The starting design was a nanobody modelled against a LysM domain-containing protein from Gammaproteobacteria.

Target sequence: MQNSNTSQQKISHIVKSGDTLWDIARKYKISTKQLAKWNGMAPGDMLHPGKTLVVWQESGVTSGVTKKLTYTVRNGDSLSLIASKFNVKVSDIGKWNSLNTKRYLQPGQKLKLYVDVTRLNASS

Starting design: QVQLVESGGRLVQTGGSLRLSCAASGDTSRIASMGWFRQAPGKEREFVAAITLYPDRTYYADSVAGRFTISRDNAKNTVALQMNSLKPEDTAIYYCAANVRLGDDYYRYYWGQGTQVTVSS

Residues are numbered sequentially along each chain, without an antibody numbering scheme. All structures and binding effects here were computed, and would need experiments to confirm them.

The nanobody sat mainly on target loops. Its Ser33, Tyr59, Asn99 and Tyr109 hydrogen-bonded to the backbone of the target's Gly44 to Leu47 stretch, several binder side chains gathered around the target's Met46, and binder Arg57 formed a salt bridge with target Asp45. CDR3 also reached the target's helical residues Trp22, Thr32 and Lys33.

The first trial showed that a binder given Gly35Arg in CDR1 would likely bind the target far worse. Gly35 had only grazed the target's Met46, and with arginine there, no reliable pose emerged. A long, charged side chain probably could not fit beside that methionine, so the starting design was kept.

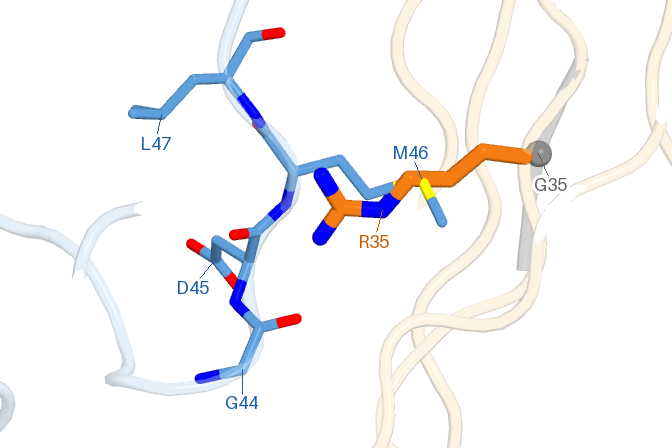
Gly35Arg laid onto the earlier pose near target Gly44, Asp45, Met46 and Leu47, with the old side chain gray, the new one orange and target residues blue. In every panel, a dashed line is a polar contact in that particular model; a bond that most other predictions lack is treated as absent in the text.

Honestly, the Ala97Ile mutant in CDR3 looked like a step backward in predicted binding. Ala97 also lay at the edge of the target's Met46, and the variant could not be placed with confidence. Although isoleucine is a natural hydrophobic partner for methionine, its branched bulk may have exceeded the space available.

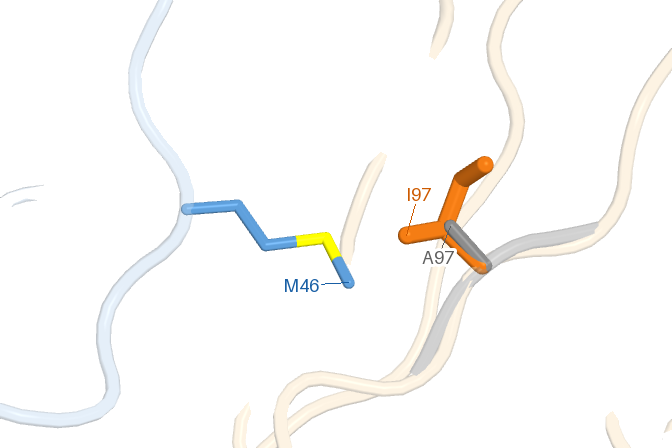
Ala97Ile laid onto the earlier pose, beside target Met46.

If Asn99His was made in CDR3, binding was likely to be much poorer. The asparagine had hydrogen-bonded to the backbone of target Gly44 and Asp45 while resting against Met46. Histidine gave no dependable pose, perhaps because its larger ring could not reproduce the geometry of the amide.

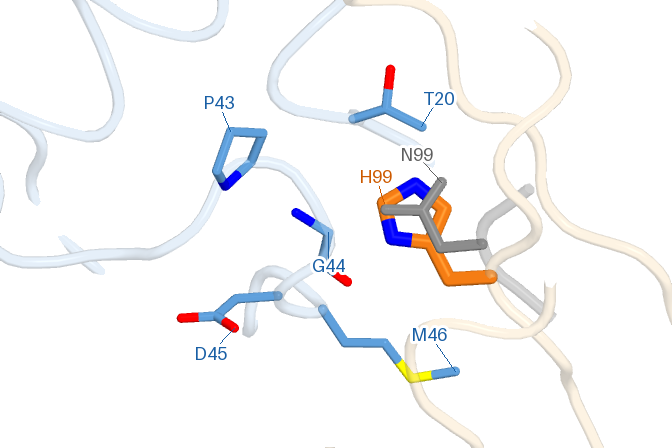
Asn99His with target Thr20, Pro43, Gly44, Asp45 and Met46.

Incorporating Asp105Ser in CDR3 was predicted to reduce affinity. Asp105 had lain against the target's Ser31 and Thr32, hydrogen-bonding to the Thr32 side chain and the backbone of Thr32 and Lys33. Exposed backbone NH groups at the start of a helix often welcome a carboxylate. The shorter, neutral serine presumably served them less well, and its pose was uncertain.

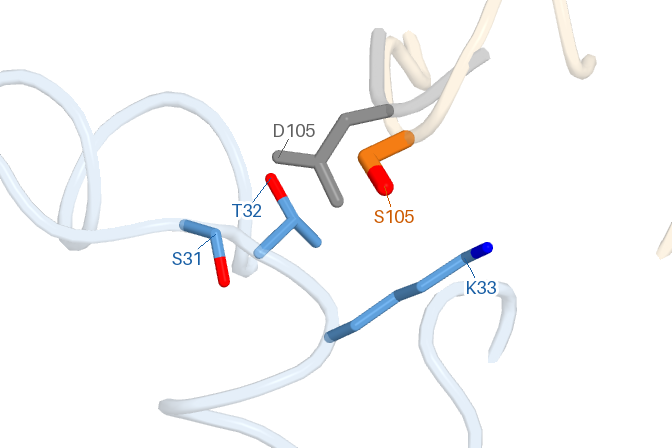
Asp105Ser with target Ser31, Thr32 and Lys33.

With the starting design still the baseline, Tyr106Arg in CDR3 greatly raised predicted affinity. Both side chains lay against the target's Trp22, but arginine can add a cation-pi attraction to an indole ring, which may explain the gain. Binder Tyr109 also picked up contacts with target Gly18 and Asp19, including a hydrogen bond to the Asp19 backbone. Binder Arg45 lost its hydrogen bond to target Ser17, and binder Tyr59 stopped packing against target Met46. This became the best design so far.

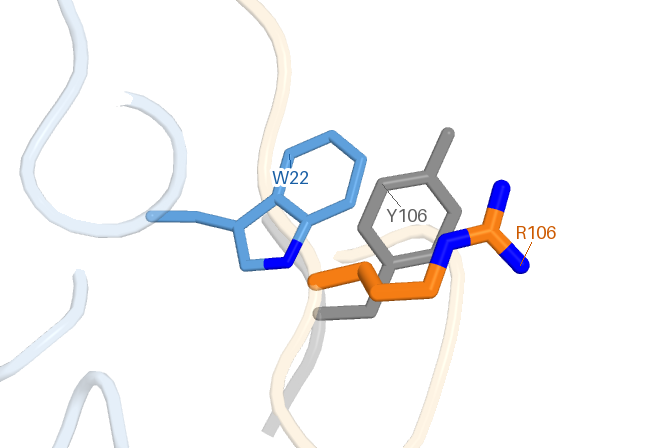
Tyr106Arg beside target Trp22.

The predicted outcome of Thr52Leu in CDR2 was an improvement. Threonine had merely brushed the target's Asp45, whereas leucine settled against its Ala42 and Gly44, small residues that a longer nonpolar side chain could plausibly cover. Binder Tyr59 gained contact with target Asp45 and binder Ala97 with target Met46, while binder Ala32 left target Gly44. Leu52 was carried forward with Arg106.

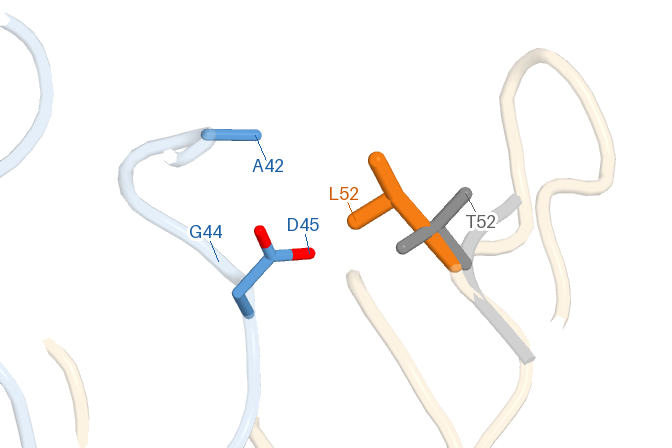
Thr52Leu with target Ala42, Gly44 and Asp45.

Given Asp105Asn, the binder would likely bind far worse than the best design so far. Of the aspartate's network around the target's Ser31 and Thr32, only the hydrogen bond from the binder's own backbone to Thr32 survived. Asparagine is nearly the same shape but neutral, so this trial, like the serine one, pointed to a need for negative charge.

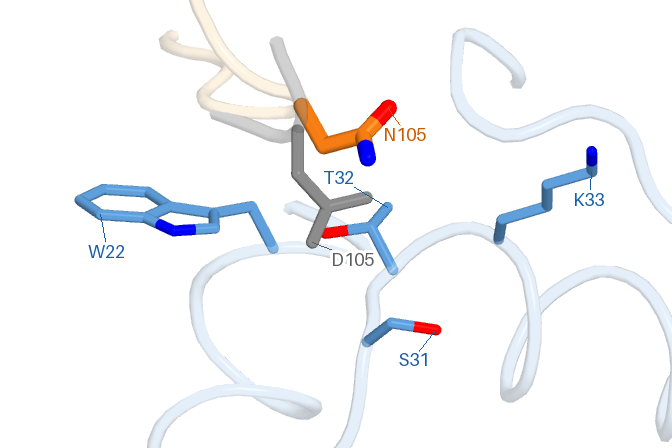
Asp105Asn with target Trp22, Ser31, Thr32 and Lys33.

The Tyr109Gln mutant in CDR3 looked, frankly, like a large step backward in modelled binding. The tyrosine had bridged two target loops, touching Gly18, Asp19, Thr20 and Met46 and hydrogen-bonding to the backbone of Asp19 and Leu47. No trustworthy pose remained with glutamine, which can form hydrogen bonds but probably lacked the reach and flat surface to span both loops.

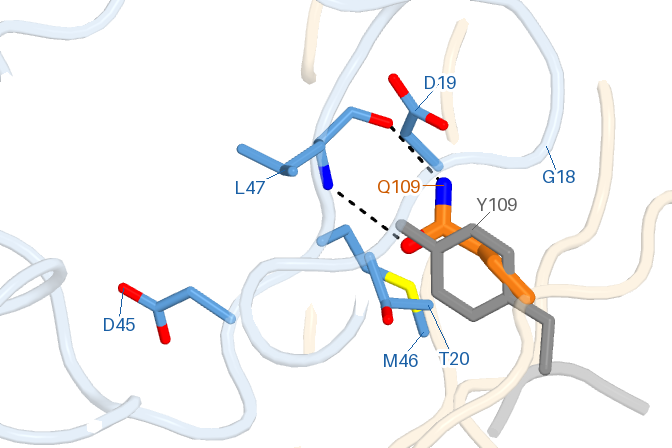
Tyr109Gln with target Gly18, Asp19, Thr20, Asp45, Met46 and Leu47.

If Asp56Ser was made in CDR2, binding was likely to be comparable. Neither residue held a lasting contact with the target, so the charge seemed dispensable. Nearby, binder Ala32 regained target Gly44, binder Leu52 reached target Asp45, and binder Phe37 lost target Met46. The change was not kept.

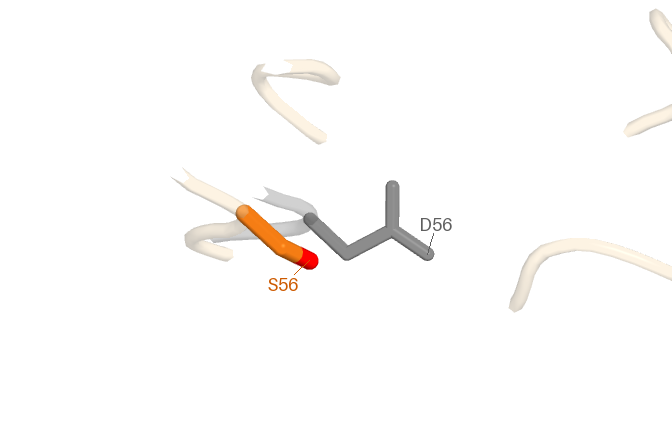
Asp56Ser, with no target residue close enough to be drawn.

Incorporating Leu53Trp in CDR2 was not expected to alter affinity appreciably. Even the large indole found no stable partner on the target, and the only addition was a contact between binder Leu52 and target Asp45. Leu53 stayed.

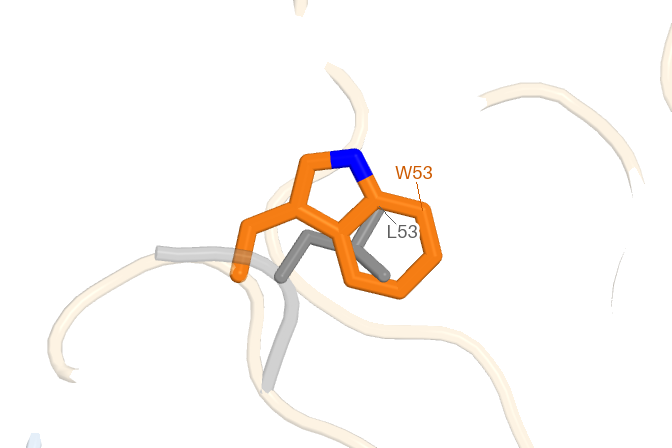
Leu53Trp, with no target residue near enough to appear.

Against the best design so far, Tyr107Phe in CDR3 kept predicted affinity near baseline. Both rings nestled among the target's Trp22, Thr32, Pro43 and Gly44, suggesting that the ring did the work and the hydroxyl added little. Tyrosine was retained.

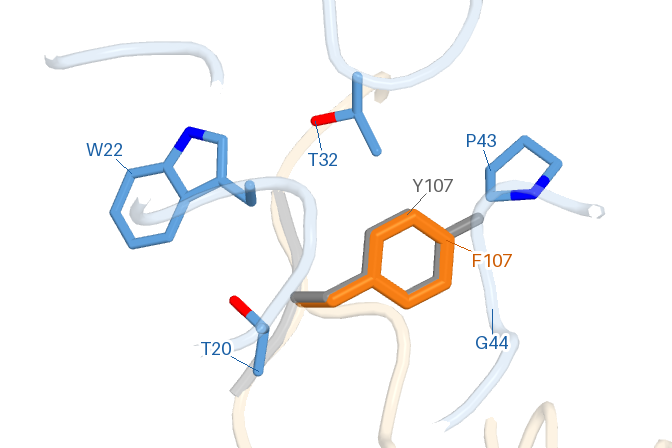
Tyr107Phe with target Thr20, Trp22, Thr32, Pro43 and Gly44.

The computed outcome of Tyr59Pro in CDR2 was essentially no change. Proline gave up the tyrosine's packing on target Asp45 and its hydrogen bond to the Met46 backbone, with no steady contact in return. Binder Leu52 shifted from target Ala42 and Gly44 to Asp45, binder Pro55 met target Ala42, and binder Phe47 gained target Met46 as binder Ala97 lost it. Either these shifts compensated or the tyrosine had contributed little. Proline was not adopted.

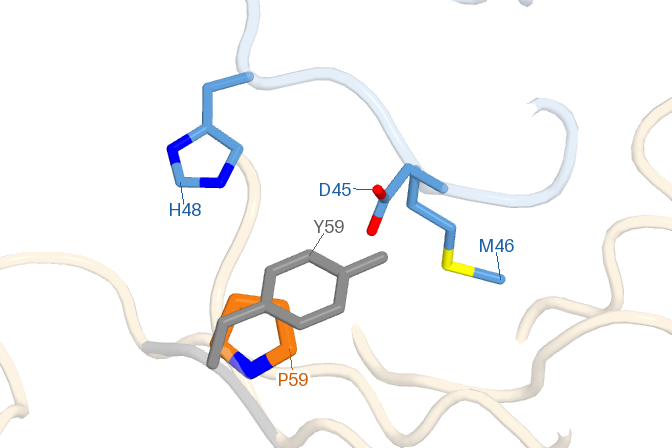
Tyr59Pro with target Asp45, Met46 and His48.

Given Tyr59Asp instead, the binder would likely bind the target better. Aspartate also abandoned the tyrosine's contacts, but formed a hydrogen bond to the target's His48. Binder Phe47 gained target Met46 and binder Leu52 gained target Asp45. Those two contacts had also appeared with proline, so the benefit more plausibly came from the histidine bond, or from Leu52 and Ala97 keeping their earlier partners. Asp59 joined Leu52 and Arg106 in the best design so far.

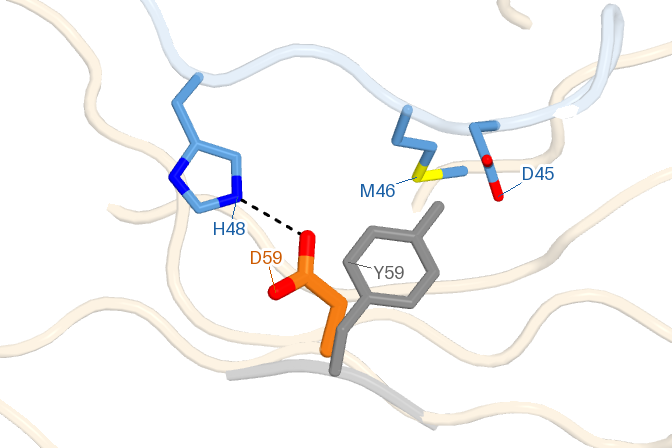
Tyr59Asp with target Asp45, Met46 and His48.

Honestly, the Met34Phe mutant in CDR1 looked like a wash in the predictions. Phenylalanine only skimmed the target's Met46, as methionine had, and binder Phe47 lost its contact with that residue. The ring added no evident interface and was not kept.

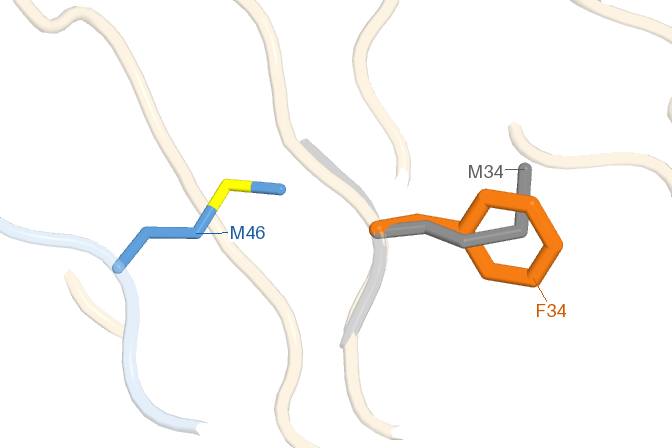
Met34Phe near target Met46.

If Arg108Pro was made in CDR3, binding was likely to be poorer. Arginine had hardly reached the target's Thr20, while proline rested against its Trp22, and binder Asn99 gained packing on target Gly44. However, contacts were lost between binder Phe37 and target Pro49, binder Asn99 and target Met46, and binder Tyr109 and target Asp19. Proline's constrained backbone may have bent CDR3 enough to loosen them, and Arg108 stayed.

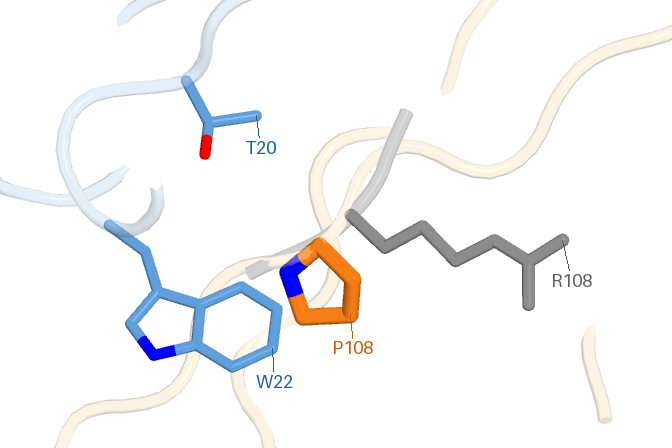
Arg108Pro with target Thr20 and Trp22.

Incorporating Asp105Glu was predicted to leave affinity about where it was. Glutamate preserved the aspartate's network at the target's Ser31 and Thr32 and added a hydrogen bond to the Lys33 backbone, while binder Asp104 formed a salt bridge with that lysine. The extra contacts brought no clear gain, so aspartate stayed, but the result supported the idea that a carboxylate mattered more than its exact length.

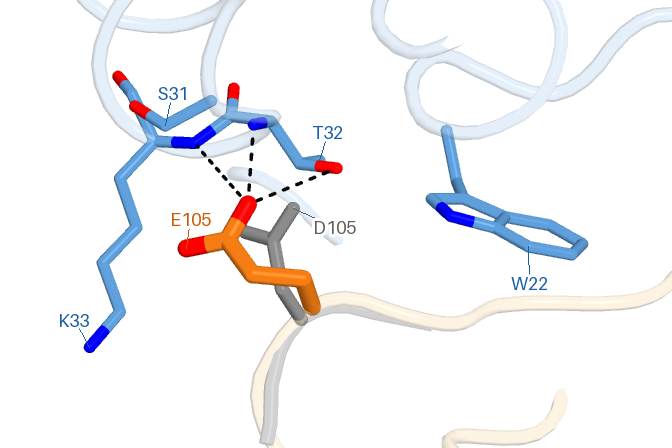
Asp105Glu with target Trp22, Ser31, Thr32 and Lys33.

The best design overall carried Thr52Leu, Tyr59Asp and Tyr106Arg. It was predicted to bind far better than the start, with a confidently modelled interface that also included a salt bridge between binder Asp62 and target Lys51.

Final design: QVQLVESGGRLVQTGGSLRLSCAASGDTSRIASMGWFRQAPGKEREFVAAILLYPDRTDYADSVAGRFTISRDNAKNTVALQMNSLKPEDTAIYYCAANVRLGDDRYRYYWGQGTQVTVSS

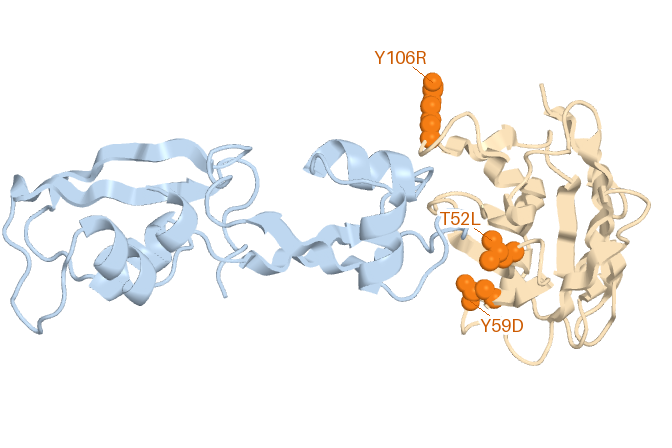
The whole final complex, with the target pale blue, the binder pale orange and the side chains that differ from the start as orange spheres.

The predictions favored a binder that fitted closely around the target's Met46, with small residues at binder positions 35 and 97, asparagine at 99 to meet the neighboring backbone, and tyrosine at 109 to bridge to the target's Gly18 to Thr20 loop. They favored a carboxylate, aspartate or glutamate, at binder position 105 beside target Thr32, and arginine at 106 against target Trp22, with an aromatic ring retained at 107. In CDR2, they favored leucine at 52 over target Ala42 and Gly44, and aspartate at 59 facing target His48. They disfavored added bulk at binder positions 35, 97 and 99, neutral residues at 105, loss of the ring at 109 and proline at 108. The changes tried at binder positions 34, 53 and 56, which had little or no contact with the target, offered no predicted benefit.